The target was a Mov34/MPN/PAD-1 family protein from Mycobacteriales.

Target sequence: MNFSPSVIITDEAMDIMLTAGLAELPYETGGILAGFRTEDQVVVTRAAVVPDADSSRREYQLHKRSATEELARLKIGTSAVVGFVGDWHTHPADVPPSSIDVTSLEFVARSAGDLVALVVLPFHQGEPRPVHVRVGRQLGSARLNRRARVTIHHAPLTITSVKAEDLERSAESALKSKETPAT

Starting nanobody, numbered sequentially along the chain: QVQLQESGGGLVQAGGSLRLSCAASGRTFSVFTYGWFRQAPGKEREFVAAILLIADKTYDADSVKGRFAISRDNAKNTVYLQMNSLKPEDTAVYYCAAAVKIGDYGRPEDFQYWGQGTQVTVSS

Co-folded model of the target and the binder:
Amino acid sequence: MNFSPSVIITDEAMDIMLTAGLAELPYETGGILAGFRTEDQVVVTRAAVVPDADSSRREYQLHKRSATEELARLKIGTSAVVGFVGDWHTHPADVPPSSIDVTSLEFVARSAGDLVALVVLPFHQGEPRPVHVRVGRQLGSARLNRRARVTIHHAPLTITSVKAEDLERSAESALKSKETPAT
Amino acid sequence: QVQLQESGGGLVQAGGSLRLSCAASGRTFSVFTYGWFRQAPGKEREFVAAILLIADKTYDADSVKGRFAISRDNAKNTVYLQMNSLKPEDTAVYYCAAAVKIGDYGRPEDFQYWGQGTQVTVSS
Repeated sequence: MNFSPSVIITDEAMDIMLTAGLAELPYETGGILAGFRTEDQVVVTRAAVVPDADSSRREYQLHKRSATEELARLKIGTSAVVGFVGDWHTHPADVPPSSIDVTSLEFVARSAGDLVALVVLPFHQGEPRPVHVRVGRQLGSARLNRRARVTIHHAPLTITSVKAEDLERSAESALKSKETPAT
Repeated sequence: QVQLQESGGGLVQAGGSLRLSCAASGRTFSVFTYGWFRQAPGKEREFVAAILLIADKTYDADSVKGRFAISRDNAKNTVYLQMNSLKPEDTAVYYCAAAVKIGDYGRPEDFQYWGQGTQVTVSS
């Protein structure tokens, strides 16, 4: 079967994004997603708002330095498996990710060298609309004079009631089993 | 890739107790969650209980909270549903389910493998 990724987001992370999005209307807002990956899933256990210091009525921009600082804050006291898995932002209208959003996702996937998710939360007249989810997948590794290829996928979303800590604990054991086959 | 076989169903009077078993075989090392669901005639399959194997965390539906308990015996690859204080409303076919992907636990589509079911009938 061909590669068919999915995205899992905790209730906790979704609530943070929705609450921030509602509070900032009609302006966009956004931030980072943290969690872990399986072979074909991006598991978002945590989300954080990264304010856009240059925000305007037009578009949210995720600044790399602010994202890095917030990721470091998010990881304090969490499992070692928790890392950057993507980013999110809102649309004050019910529109899908733009070509700029997709290009940004390609860059993020290449920079991470792994699966990453883009989560776009649209609103219509102050009400949340169905979330748009994309996954960027880096194929292979960067070569000397060639950027690594990235493919973009539509991905189904599951919102889970499992708490972030419980998912992260489960991933710790799974990763240990995978990393030590000869021990 | 995972096979599930339920047992322990039967006829019991209201207020009684029953323990269901689910024997798992095959690629059980890949299982993230086991669940119990039930289906009464004319109704949709509904969530009863789930256990996340590694986190050892259990979840129960509100309708059975305090009365039913999911547990497991890791050595035997067996999952149990202890059912106490049974009511006629608990009458259903009970299904064991296994998830090999990370997801939620409350919907049938969260699980990829299913047993054939075992009938529980609670008489007045």

All structures and binding outcomes described here were predicted by computation, and none was measured in an experiment.

The first candidate, F32N with K101S, ranked far lower than the starting design. In the binder's CDR1, F32 had rested against target L167 and S170, while K101 in CDR3 had only grazed target D40 and Q41. The mutant could not be placed reliably. Losing the aromatic ring may have mattered, but the two mutations were not tried separately.

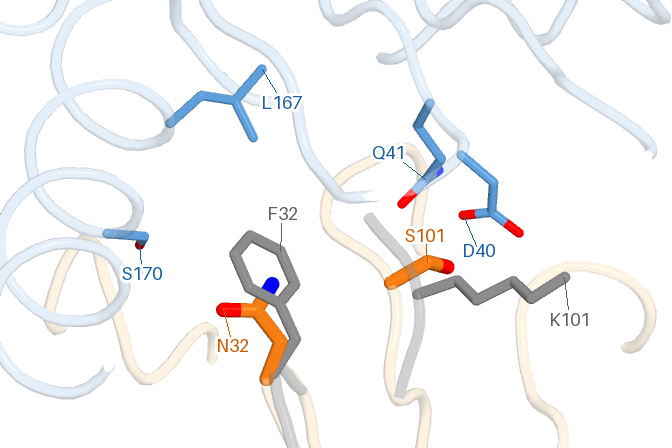
F32N and K101S are laid onto the earlier pose near target D40, Q41, L167 and S170, with old side chains gray, new ones orange and target residues blue. The close-ups each come from a single predicted structure, whose polar contacts are dashed; the description keeps to bonds found in a majority of the models.

Combining I54F, K101R and I102F was predicted to boost binding. Binder I102 had touched target I8, F36 and V43; F102 reached F36, T38, V43 and the helix residues L167 and S170, keeping the backbone hydrogen bond to Q41. The larger ring plausibly filled this partly hydrophobic site better. Binder R101 formed a salt bridge with target D40 and a hydrogen bond to S6, so it could also have contributed. Binder F54 lay against target S170 and S173 as isoleucine had, and binder F32 lost contact with S170. All three mutations were carried forward.

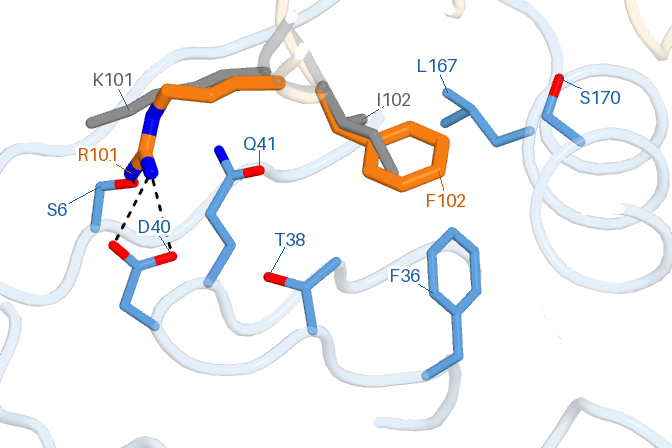
I102F and K101R are shown with target S6, F36, T38, D40, Q41, L167 and S170.

The calculation strongly disfavored a candidate carrying F32Y, F54A and Y105D, and it was dropped. Binder F32 had contacted target A174, F54 had covered target S170 and S173, and Y105 had leaned on target V162. No dependable pose emerged. Removing two rings and putting a charge beside a valine could have been costly, though no new contacts were available to confirm it.

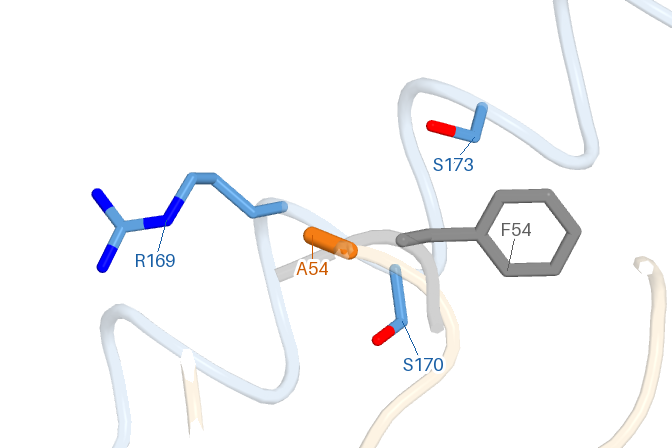
F54A is overlaid on the earlier pose beside target R169, S170 and S173.

With R27H, F29S and R101K, the nanobody was predicted to bind more tightly and became the best design so far. Binder positions 27 and 29 had no lasting contact with the target before or after. The restored K101 kept the salt bridge to target D40 but gave up arginine's contacts with S6 and Q41. The contacts did not explain the gain.

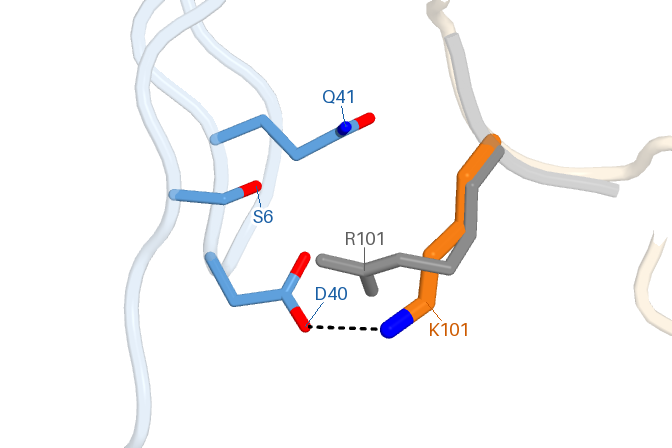
R101K is shown with target S6, D40 and Q41.

F54V, K57I and F102L together ranked far lower and were not kept. Binder V54 held on to target S173 but lost S170, and I57 replaced a salt bridge to target D166 with nonpolar contact against the charged D166 and R169. Binder L102 retained only target F36 and the backbone bond to Q41. A new hydrogen bond from binder Y59 to target D166 apparently could not offset these losses.

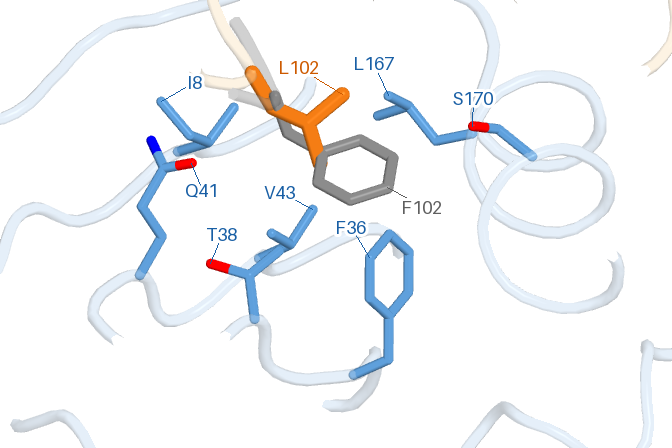
F102L is shown among target F36, T38, Q41, V43, L167 and S170.

A candidate with F54W and Y59I was predicted to bind much worse, leaving the best design so far unchanged. Binder F54 had sat on target S170 and S173, whereas Y59 had scarcely reached target V162 and D166. The mutant's placement was uncertain. Tryptophan may have been too bulky against the helix, although an effect of losing the tyrosine could not be excluded.

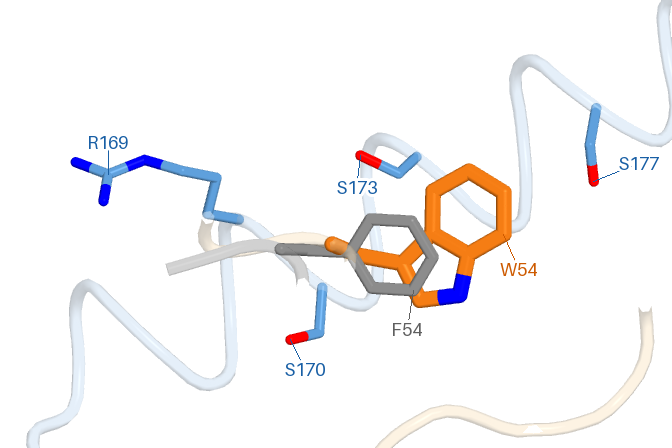
F54W is shown beside target R169, S170, S173 and S177.

The CDR3 pair G103L and D104Y was predicted to diminish binding sharply and was discarded. Binder G103 had made a backbone hydrogen bond to target T160, and D104 had hydrogen-bonded to T160 and the backbone of S161. No reliable complex was modelled. Such bonds require a close approach to the target strand, which two bulky side chains probably hindered.

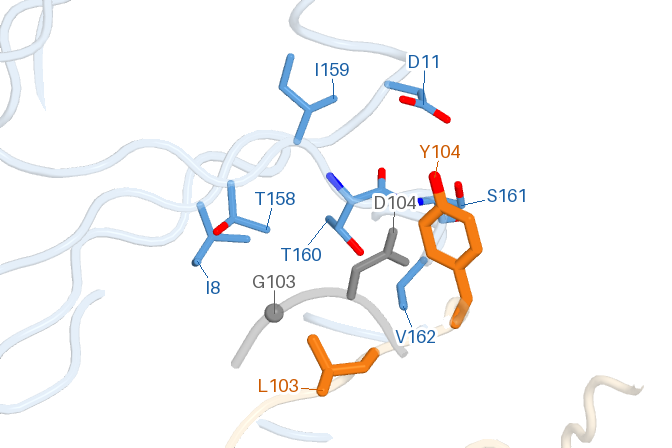
D104Y and G103L are laid onto the earlier pose near target T158, I159, T160, S161 and V162.

V31T, F32R and F102L gave a candidate that ranked far lower and was set aside. The nanobody adopted a different pose: R32 left target A174 for a salt bridge with D15 and contacts with L18 and T19, L102 moved to target D11, M14 and D15, and T31 brushed target P128. These contacts came at the expense of the site that binder F102 had occupied, suggesting that the original pose had lost its anchor.

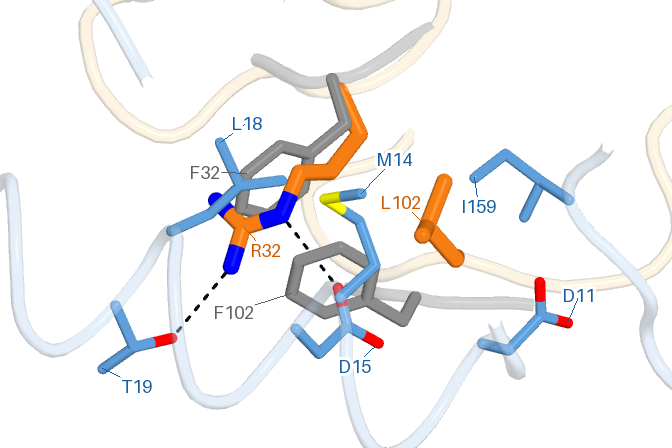
F102L and F32R are shown near target D11, M14, D15, L18 and T19, with the old binder laid onto the new pose.

Much weaker binding was predicted for F102I with D110Y, so neither was retained. Binder F102 had spanned target F36, T38, V43, L167, S170 and A171, while D110 had made no persistent contact. The mutant had no well-defined pose. Since isoleucine had supported one in the starting design, D110Y or the mutations inherited along the way may have shared responsibility.

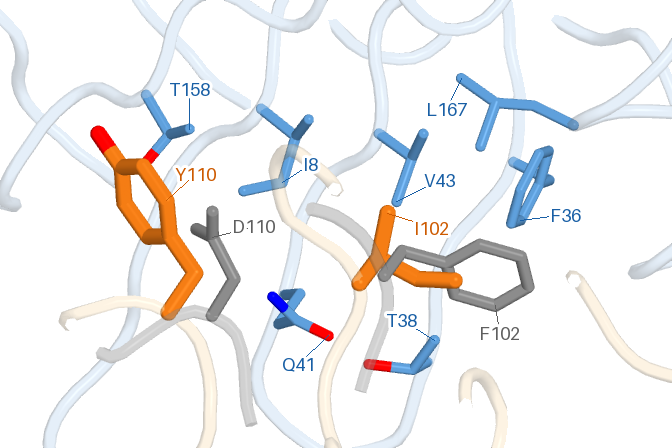
F102I and D110Y are shown with target F36, T38, Q41, V43, T158 and L167.

L52F, K57N and D104E were heavily disfavored as a set and went no further. Binder L52 had touched target V162, K57 had paired with target D166, and D104 had bonded to target T160 and S161. The new complex could not be modelled with confidence. Asparagine removed a positive charge, and glutamate, though still acidic, may have been too long to reproduce aspartate's hydrogen bonds.

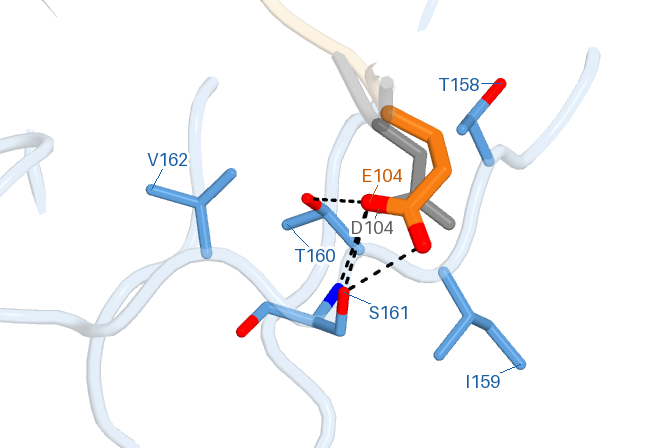
D104E is shown beside target T158, I159, T160, S161 and V162.

The candidate bearing L52K, F54L and D104R ranked far below the best design so far, which stood. It put a charge where binder L52 had met the hydrophobic target V162, removed the ring facing target S170 and S173, and swapped the short acid at target T160 for a long base. Without a trustworthy pose, the damage could not be assigned to any one change.

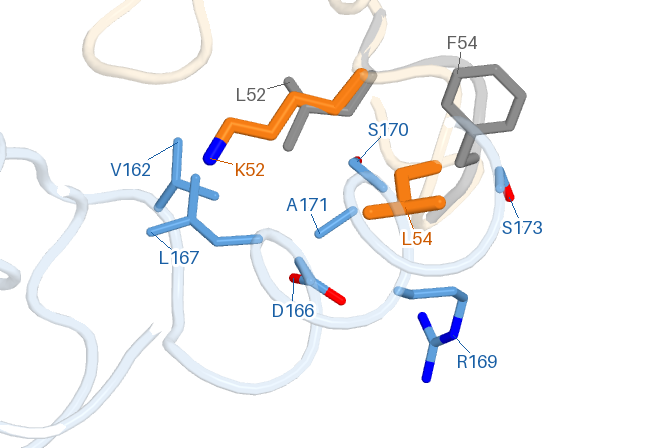
F54L and L52K are overlaid on the earlier pose near target V162, D166, R169, S170 and S173.

F54L, D104Y and Y105N were predicted to weaken binding greatly and were rejected. Binder D104 and Y105 had together held the target stretch from T160 to V162, mixing hydrogen bonds with aromatic packing, while F54 had met the target helix. The calculation settled on no clear arrangement. Every candidate that replaced D104 had fared badly, hinting at a need for aspartate, although each carried other mutations too.

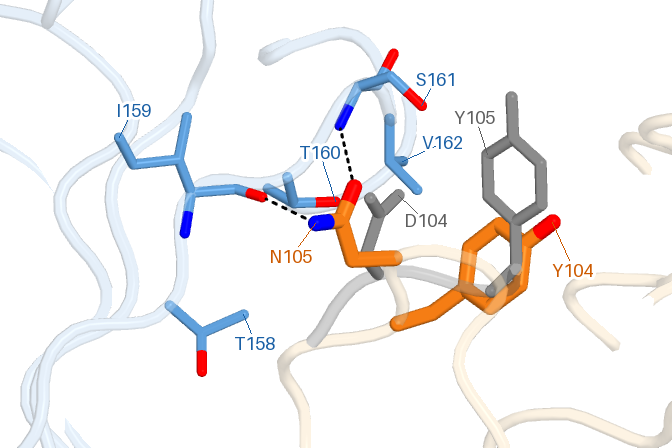
D104Y and Y105N are shown with target T160, S161 and V162.

Introducing S30I, F54V and F102I produced a far lower ranking, and the candidate was not adopted. Binder I30 made no steady contact, and V54 still reached target S170 and S173 while adding R169. Binder I102 kept target F36, V43 and the backbone bond to Q41 but lost T38, L167, S170 and A171. That shorter reach seemed the likeliest cause.

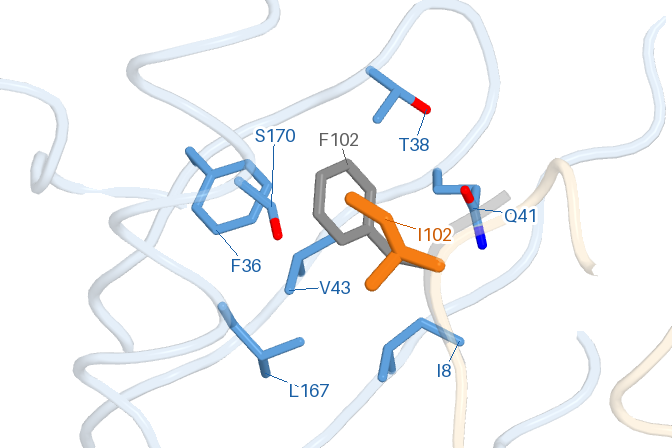
F102I is shown among target F36, T38, Q41, V43, L167 and S170.

The CDR2 pair F54S and A55T was predicted to bind better, and both mutations were carried forward. Binder S54 gave up target S173 but hydrogen-bonded to S170 and touched R169. Binder T55 contacted target R169 where alanine had met D166, and binder L52 shifted from target V162 to D166. Small hydroxyl side chains plausibly suited this polar helix face. Neither mutation could be credited alone, but a ring at position 54 was evidently dispensable.

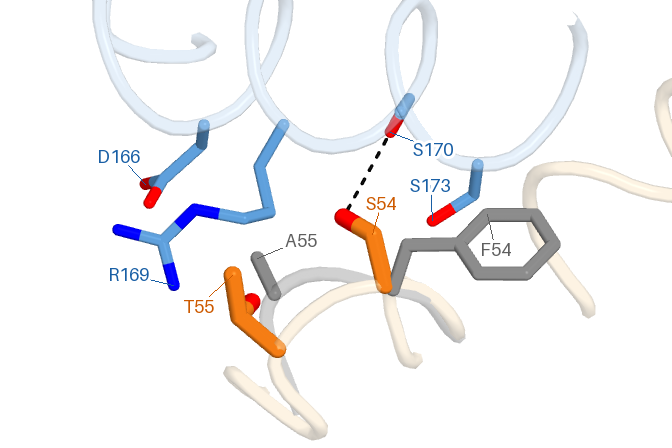
F54S and A55T are shown beside target D166, R169, S170 and S173.

T55D, Y59L and F102V were strongly disfavored, so the best design so far stayed in place. Binder D55 gained a salt bridge with target R169 but also sat near the like-charged D166, which may have cancelled the benefit. Binder L59 lost tyrosine's faint contacts. Binder V102 touched target I8, F36 and V43 but no longer reached T38 or the helix.

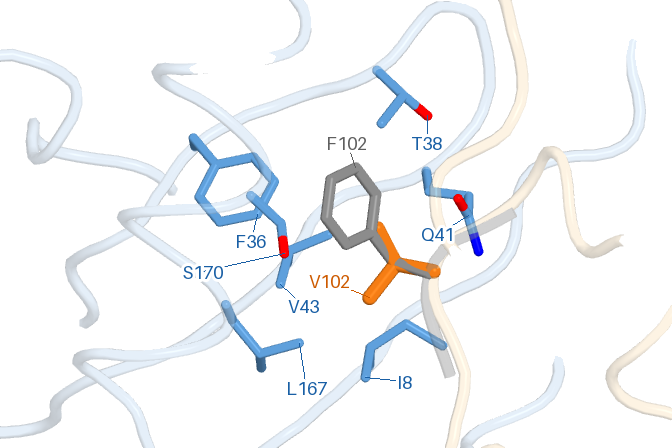
F102V is shown among target I8, F36, T38, V43, L167 and S170.

A candidate with F102L, Y105P and Q112A was predicted to bind far more weakly and was not kept. Binder L102 preserved the backbone bond to target Q41 but packed only against F36 and L167. Binder P105 kept target V162 and lost S161, while position 112 made no stable contact either way. Gains elsewhere, including binder R107 against target T158, apparently did not make up for the two missing rings.

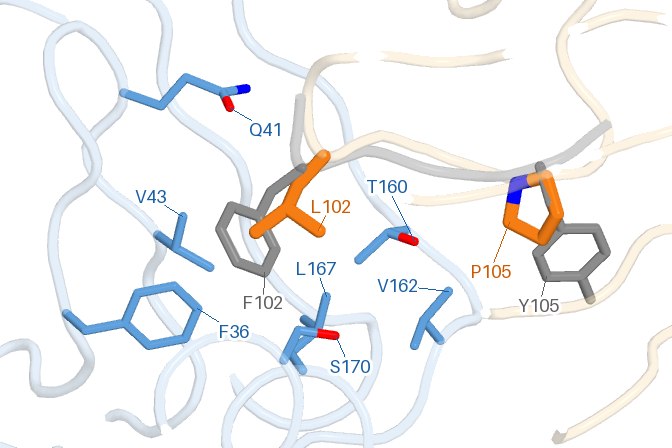
F102L and Y105P are shown with target F36, Q41, V43, T160, V162 and L167.

The best design overall was the candidate that added F54S and A55T. It differed from the starting nanobody by R27H, F29S, I54S, A55T and I102F, ranked far higher, and had a confidently predicted interface.

Final sequence: QVQLQESGGGLVQAGGSLRLSCAASGHTSSVFTYGWFRQAPGKEREFVAAILLSTDKTYDADSVKGRFAISRDNAKNTVYLQMNSLKPEDTAVYYCAAAVKFGDYGRPEDFQYWGQGTQVTVSS

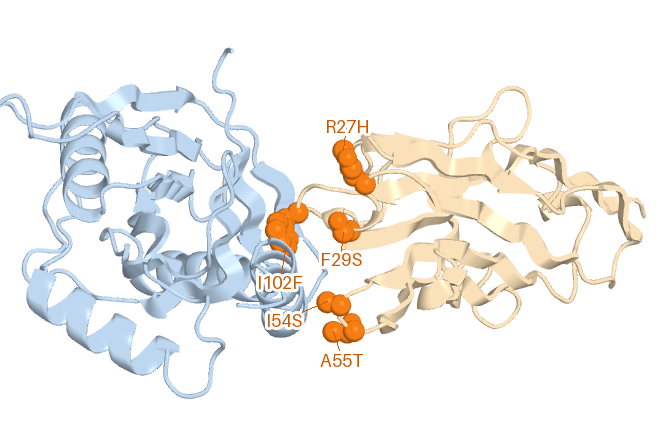
The final complex is shown with the target pale blue, the binder pale orange and the side chains that differ from the start as orange spheres.

Against this target, the predictions favored an interface carried by CDR3 and supported by CDR2. They preferred phenylalanine at binder position 102, bridging target F36, T38 and V43 to the helix at L167, S170 and A171. Around it, the favored designs kept a positive residue at 101 for target D40, glycine at 103 and aspartate at 104 for hydrogen bonds along target T160 and S161, and tyrosine at 105 against target V162. In CDR2, the calculation favored small hydroxyl residues at 54 and 55 facing target R169 and S170, with L52 and K57 retained beside target D166; in CDR1, F32 remained against target A174.

Disfavored candidates put aliphatic residues in place of binder F102, longer or bulkier side chains at 103 and 104, an uncharged residue at 57, or an acid next to target D166. Because mutations always came in groups, these preferences were inferred from patterns across candidates and were not isolated effects.